# Side-chain swaps in a nanobody designed against dipteran thioredoxin

Target, thioredoxin from Diptera: MVYQVKDKADLDGQLTKAAGKLVVLDFFATWCGPCKMISPKLVELSAQYPDSVVILKIDVDDCEDIAMEYNISSMPTFVFLKNGDKIQEFAGANATRLEDVIKANI

Starting binder, a 116-residue nanobody: EVQLQASGGGLVQAGGSLRLSCAASRSLFSMRVSGWYRQAPGKQRELVASISRIGITYYPDSVKGRFAISRDNAENTVYLQMNSLKPEDTAVYYCNTQDKYGRQFWGQGTQVTVSS

Predicted starting complex, target first:
């Protein structure tokens, strides 16, 4: 499912619950138009792979500490994690690439 | 309650560069996002660059790779470096900042004219 993270402790808990699944961190901002436009695709992909994919949305303004930890510099940015390890990262609202990376890692 | 003063516009030939400055009457560090917009005659105002409080940026495709936004917290100033300018970049450029409640504050515009 798609879940919006509240803070760092919440993120840590969600990562623990997602053990064995592909985790997609979606770093977004409310002032970022492309971030809003790609959001329906994230919901779609989460629904297609409900047992394999967890999508965690992180508002960079509410969770500045998380954004700094992951060295986020542009919007939107997607970080792909498996069992706590970053396996890929890219910036930009590229729905095709998002889907391709998800399919390749589930 | 925040006053913004934009400057740095002018006439430049295509391929040239300009640096716009937006000075704020108080700290921009508390603002969620600051940015630059432009409006050409008869067109809608459009965003050309944004920068978050912690330095995260966004650019539309029309200017990505040519424009760079930056912020100097000590000077309470936001900059827009515009490179590889094209005639279609001709517009009045406005700086903007937004607080955590979504209230927006606008500067007066500065004219940028790019001749061929």
């Amino acid at each position: 499912m798609v879940y919006q993270v509240k803070d760092k402790a919440d993120l840590d808990g969600q990562l623990t619950k997602a053990a064995g699944k592909l985790v997609v961190l979606d770093f977004f901002a409310t002032w970022c138009g492309p971030c809003k436009m790609i959001s329906p695709k994230l919901v779609e992909l989460s629904a297609q792979y409900p047992d394999s994919v967890v999508i965690l949305k992180i508002d960079v303004d509410d969770c500045e500490d998380i954004a700094m930890e992951y060295n986020i510099s542009s919007m939107p940015t997607f970080v792909f994690l498996k069992n706590g390890d970053k396996i890929q990262e890219f910036a930009g609202a590229n729905a095709t690439r998002l889907e391709d990376v998800i399919k390749a890692n589930i | 309650e925040v006053q913004l003063q934009a400057s740095g516009g002018g006439l430049v030939q295509a391929g040239g560069s300009l640096r716009l400055s937006c000075a704020a009457s108080r700290s921009l560090f508390s603002m969620r996002v600051s940015g630059w917009y432009r409006q050409a005659p008869g067109k809608q105002r459009e965003l050309v660059a944004s920068i978050s409080r912690i330095g995260i940026t966004y650019y539309p495709d029309s200017v990505k790779g040519r424009f760079a936004i930056s912020r100097d917290n000590a000077e309470n100033t936001v900059y827009l470096q515009m490179n590889s300018l094209k005639p279609e970049d001709t517009a009045v450029y406005y700086c903007n900042t937004q607080d955590k409640y979504g209230r927006q504050f606008w500067g007066q515009g500065t004219q940028v004219t790019v001749s061929s």

The site comprised target loop residues T30–C32, V60, D61 and I72–M75, with helical E64, A67 and M68. The binder approached through CDR1 (positions 32 and 33) and CDR2 (positions 50–58). Numbering is sequential along each chain, and every swap refers to the binder. All structures and binding effects described here were computed, not measured.

## Round 1

With R to K at position 32, V to N at 33 and T to A at 57, binding was expected to fall sharply relative to the starting design. No reliable pose emerged. Originally, binder R32 and V33 rested against target W31, while T57 hydrogen-bonded to the backbone of target S73 and M75. Polar asparagine may have suited the tryptophan ring poorly.

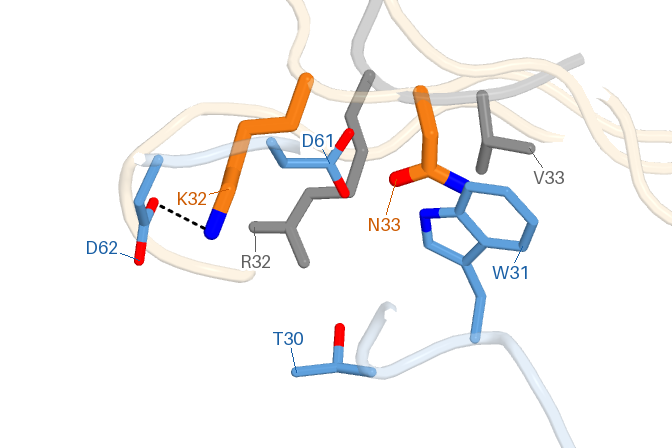
R to K at 32 and V to N at 33 near target W31 and D61, with old side chains gray, new ones orange and target residues blue. In every panel, a dashed line is a polar contact in that particular model; the description keeps to bonds found in a majority of the models.

## Round 2

R to T at position 53, I to Y at 54 and T to S at 57 were predicted to be highly unfavorable. The complex could not be modelled confidently. Binder R53 had formed a salt bridge with target E64, which neutral threonine cannot do, and I54 had leaned on that same glutamate.

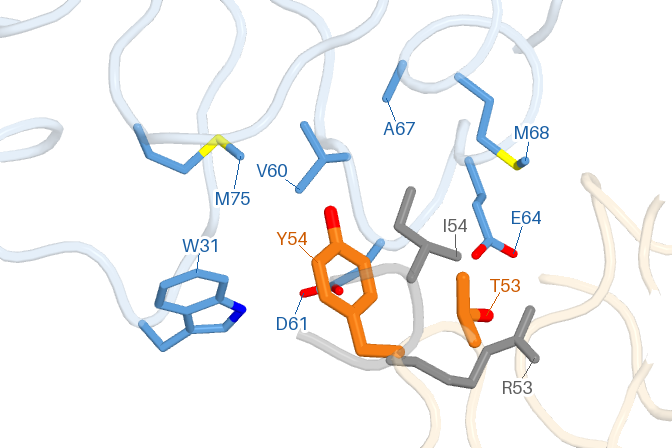
I to Y at 54 and R to T at 53 near target E64, A67 and M68.

## Round 3

S to N at position 50, I to R at 54 and I to Y at 56 were expected to weaken binding greatly. The pose was uncertain. Binder S50 had touched target W31, and I56 had nestled among target V60 and I72–M75, where tyrosine may have been too bulky.

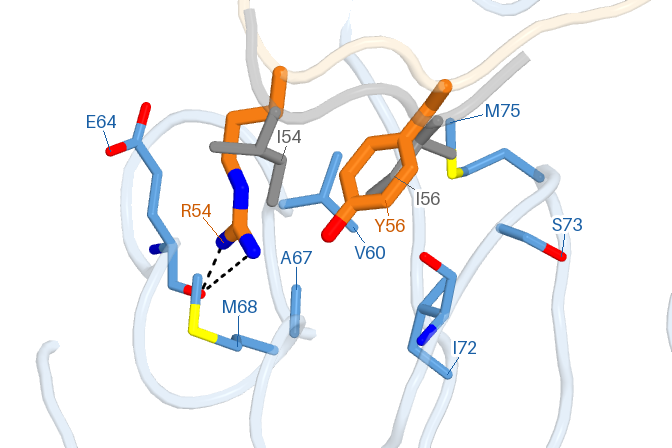
I to Y at 56 and I to R at 54 near target V60, E64 and M75.

## Round 4

Once R to Y at position 32 and I to V at 56 were introduced, predicted binding dropped steeply. No dependable pose resulted. Tyrosine removed a positive charge beside target D61, and valine offered one carbon fewer to the pocket by target V60.

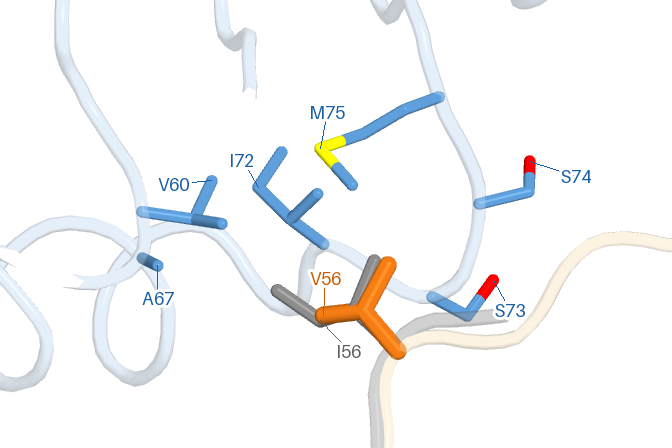
I to V at 56 near target V60, I72 and M75.

## Round 5

S to G at position 52, R to N at 53 and Y to I at 58 were predicted to be highly favorable, and became the running best. Binder Y58 had lain against target P34; I58 instead met target W31, C32 and M75, a nonpolar patch plausibly suited to a branched aliphatic group.

Binder G52 only grazed target W31, N53 replaced the salt bridge to target E64 with a hydrogen bond, and T57 lost its backbone bond to target M75. The gain could not be assigned to one swap.

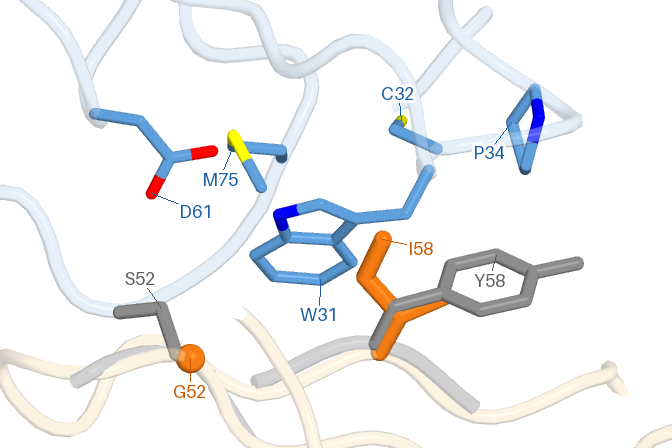
Y to I at 58 and S to G at 52 near target W31, C32, P34 and M75.

## Round 6

I to T at position 51 and I to L at 56 were expected to weaken binding. Position 51 remained peripheral, but binder L56 lost target S74. Binder T57 also lost its backbone pairing with target S73, N53 its bond to target E64, and R32 its contact with target W31. A new salt bridge from R32 to target D62 apparently did not compensate.

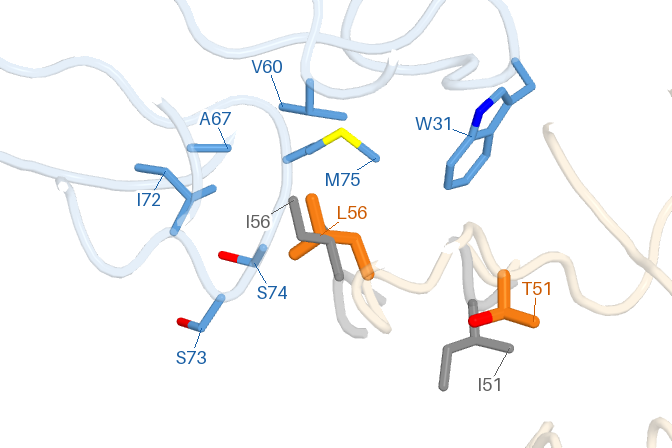
I to L at 56 and I to T at 51 near target W31, V60 and S74.

## Round 7

With G to T at position 52 and I to T at 58, expected binding fell far below the running best. The binder could not be placed reliably. Threonine added bulk at 52 and, at 58, brought a hydroxyl to the nonpolar patch around target M75.

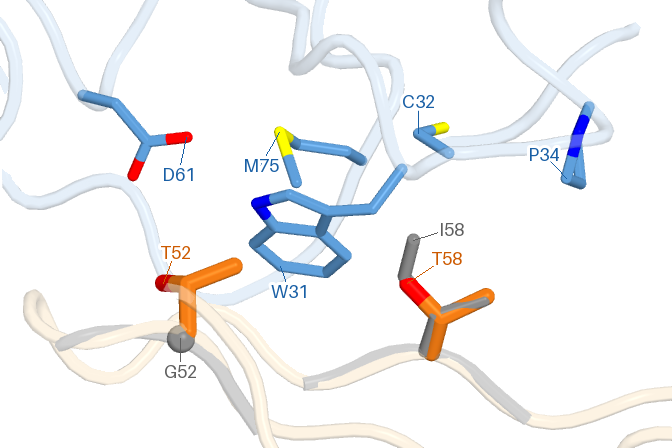
I to T at 58 and G to T at 52, overlaid on the earlier pose, near target W31, C32 and M75.

## Round 8

R to Q at position 32 and I to D at 56 were strongly unfavorable in the prediction. No credible pose was found. Glutamine could not keep the salt bridge that binder R32 made with target D61 in the running best, and burying aspartate beside target V60 would probably be costly.

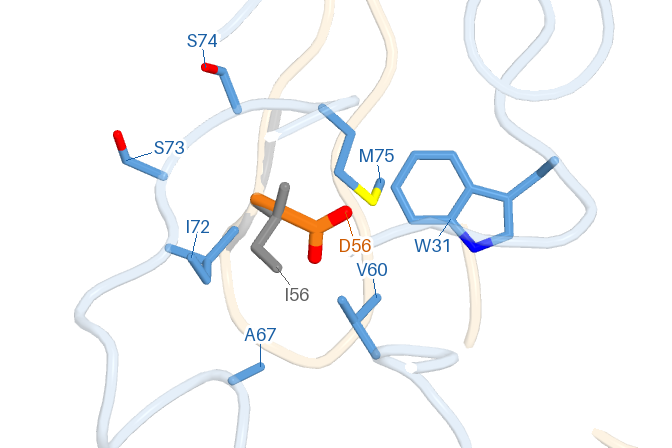
I to D at 56, overlaid on the earlier pose, near target V60, I72 and M75.

## Round 9

R to L at position 32, I to V at 54 and I to L at 56 were expected to weaken binding considerably. The pose was unresolved. Leucine at 32 could not pair with target D61's charge, and valine shortened a side chain that had reached target E64 and M68.

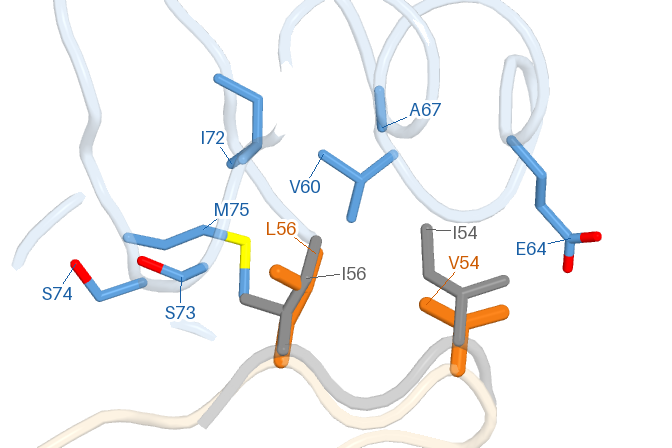
I to L at 56 and I to V at 54 near target V60, E64 and S74.

## Round 10

After R to N at position 32, I to K at 54 and I to P at 56, predicted binding declined sharply. No trustworthy pose remained. Lysine brought charge toward target M68, and proline may have distorted the backbone next to binder T57.

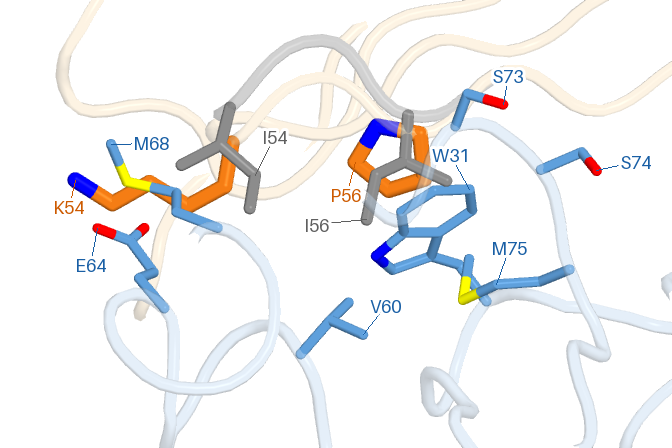
I to P at 56 and I to K at 54, overlaid on the earlier pose, near target V60, E64 and M68.

## Round 11

S to D at position 50 and N to R at 53 were predicted to be favorable, and both were carried forward into the new running best. Binder R53 restored the salt bridge with target E64, a plausible source of the gain, although R32 lost its own with target D61. Binder D50 touched target W31 as serine had, so the contacts left its contribution unexplained.

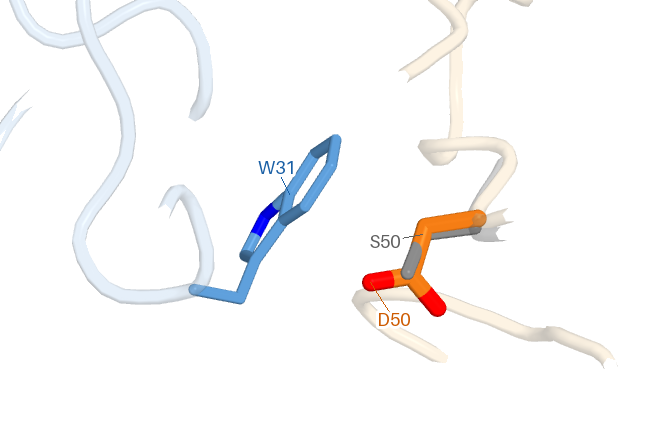
S to D at 50 beside target W31.

## Round 12

G to S at position 55 and I to G at 58 were expected to weaken binding markedly. Binder position 55 still only brushed target S73, whereas G58 kept no stable contact. Uncovering target W31, C32 and M75 was the likelier cause.

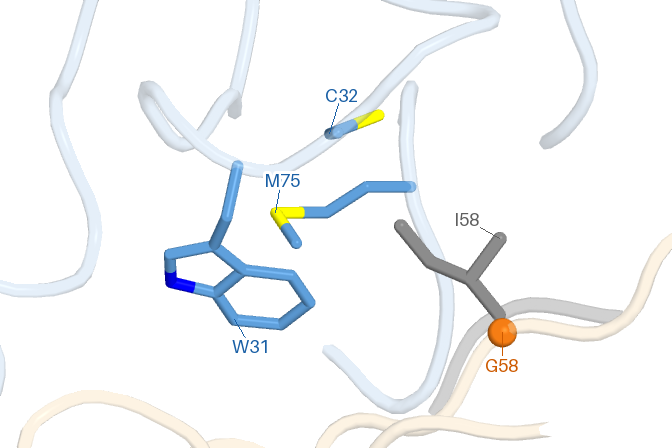
I to G at 58 near target W31, C32 and M75.

## Round 13

With R to I at position 32, I to L at 56 and T to I at 57, expected binding decreased relative to the running best. Binder I32 kept contact with target W31 and D61. However, L56 again missed target S74, I57 lost both hydrogen bonds to target S73, and I54 left target M68, suggesting a loosened CDR2.

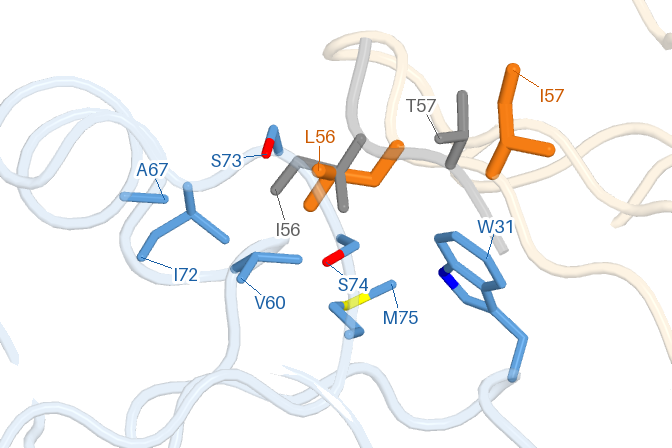
I to L at 56 and T to I at 57 near target S73, S74 and M75.

## Round 14

G to N at position 52 and I to T at 56 were predicted to be very unfavorable. Binder N52 gained contact with target W31 and a hydrogen bond to target D61. Binder T56 bonded to the backbone of target I72 but lost V60. The added hydrogen bonds seemingly could not replace nonpolar burial.

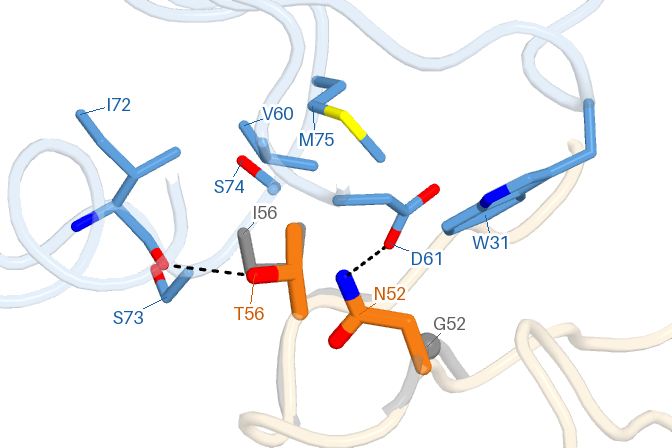
I to T at 56 and G to N at 52 near target V60, D61 and I72.

## Round 15

D to S at position 50, I to V at 56 and I to Y at 58 were expected to weaken binding substantially. Binder S50 still touched target W31, but V56 fell short of target V60, and Y58 traded target W31, C32 and M75 for P34. Binder T57 regained its backbone bond to target M75, apparently too little to offset these losses.

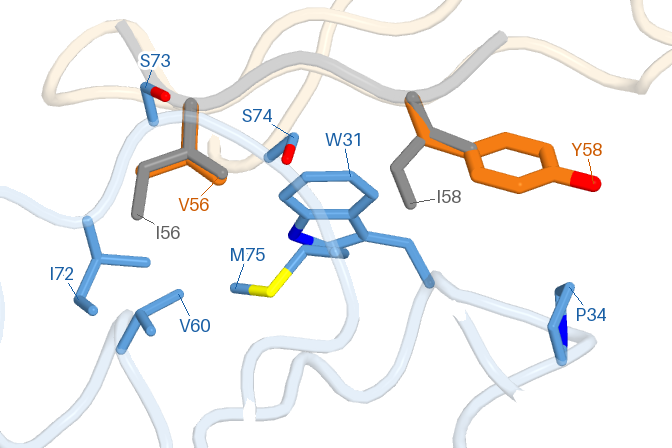
I to V at 56 and I to Y at 58 near target W31, P34 and V60.

## Round 16

Once R to N at position 32, D to E at 50 and T to I at 57 were made, predicted binding decreased. Binder N32 retained target D61 but lost W31, which E50 still touched. Binder I57 kept the backbone pairing with target S73 but, lacking a hydroxyl, lost the second bond. Binder I54 again left target M68.

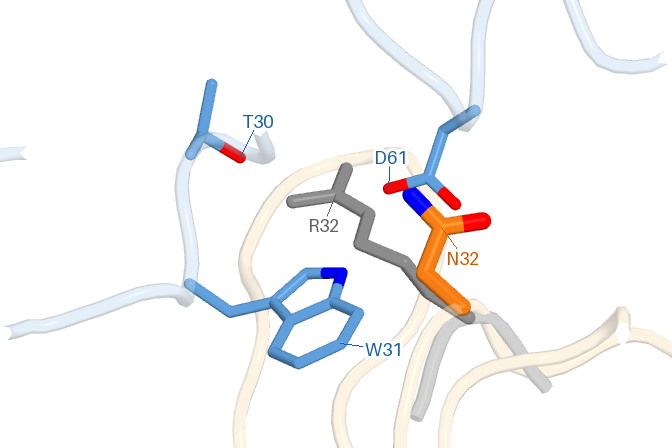
R to N at 32 near target T30, W31 and D61.

## Round 17

G to F at position 52 and G to P at 55 were highly unfavorable for predicted binding. No convincing pose was obtained. These glycines had only skimmed target W31 and S73, respectively, so they may have mattered for the room and backbone freedom they gave CDR2.

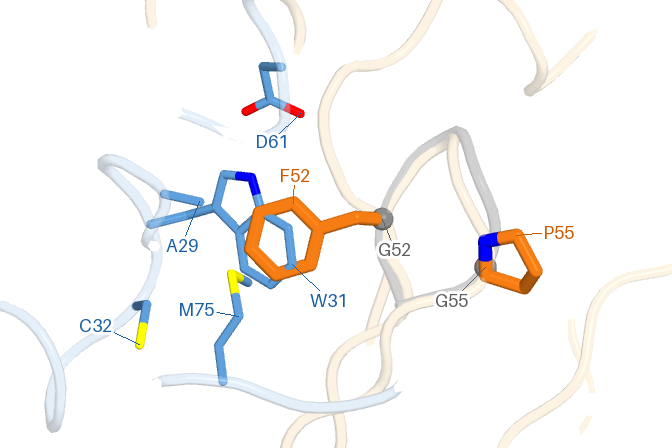
G to F at 52 and G to P at 55, overlaid on the earlier pose, near target W31 and D61.

## Round 18

V to A at position 33 and I to Y at 58 were expected to weaken binding greatly. Binder A33 stayed against target W31. As in round 15, Y58 met only target P34 while T57 recovered its bond to target M75, suggesting that nonpolar packing at 58 mattered more than that bond.

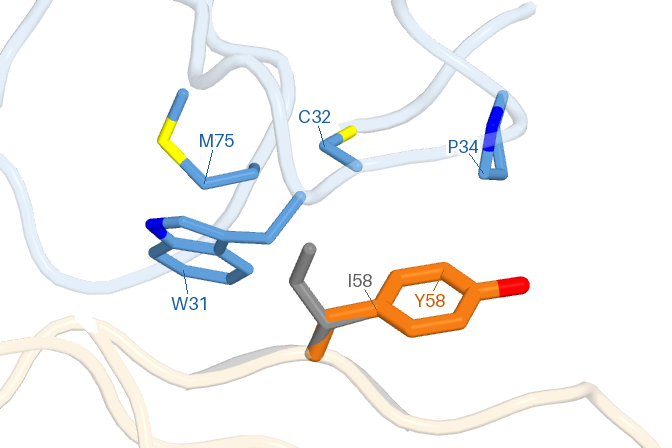
I to Y at 58 near target W31, C32, P34 and M75.

## Round 19

With R to N at position 53 and I to L at 56, binding was expected to fall below the running best. Binder N53 reduced the salt bridge with target E64 to a hydrogen bond. Binder L56 again lost target S74, T57 its backbone pairing with target S73, and I54 its contact with target M68. Leucine's different branching may have displaced the loop.

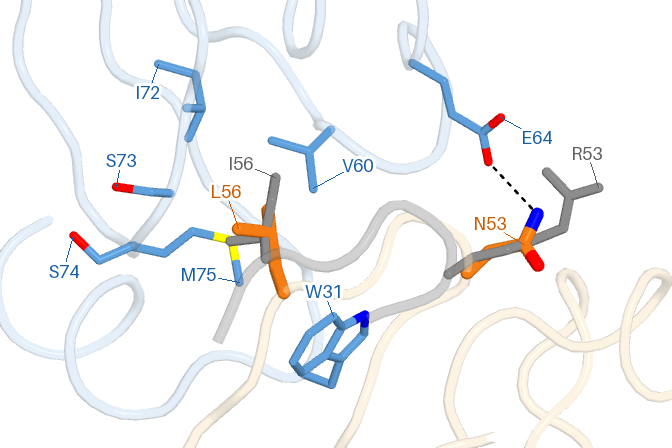
I to L at 56 and R to N at 53 near target V60, E64 and S74.

## Final design and target preferences

The best design came from round 11 and carried S to D at position 50, S to G at 52 and Y to I at 58. It had a confidently modelled interface and was predicted to bind far better than the start.

Final sequence: EVQLQASGGGLVQAGGSLRLSCAASRSLFSMRVSGWYRQAPGKQRELVADIGRIGITIYPDSVKGRFAISRDNAENTVYLQMNSLKPEDTAVYYCNTQDKYGRQFWGQGTQVTVSS

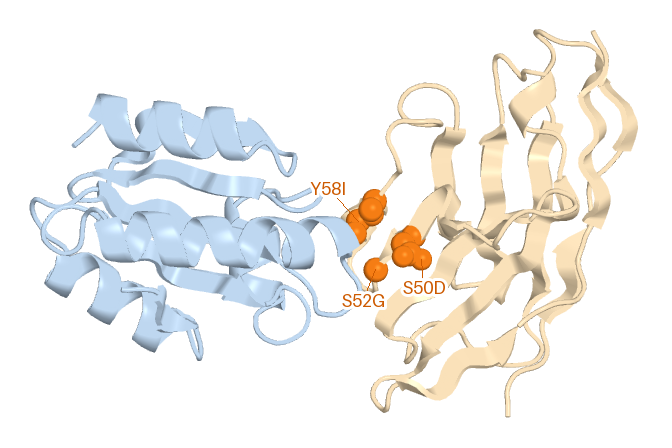
The final complex, with the target pale blue, the binder pale orange and side chains differing from the start as orange spheres.

Although swaps were never tested singly, the predictions favored two binder isoleucines as anchors: I56 among target V60 and I72–M75, and I58 against target W31, C32 and M75. Around them, they favored R53 opposite target E64, I54 reaching target M68, and T57 bonding twice to the backbone of target S73. Binder R32, V33 and D50 covered target W31, with glycines at 52 and 55.

The predictions disfavored designs with tyrosine, threonine or glycine at 58, larger residues in place of the two glycines, or any tested replacement at 56, even leucine or valine. Extra polar bonds did not appear to make up for lost nonpolar fit.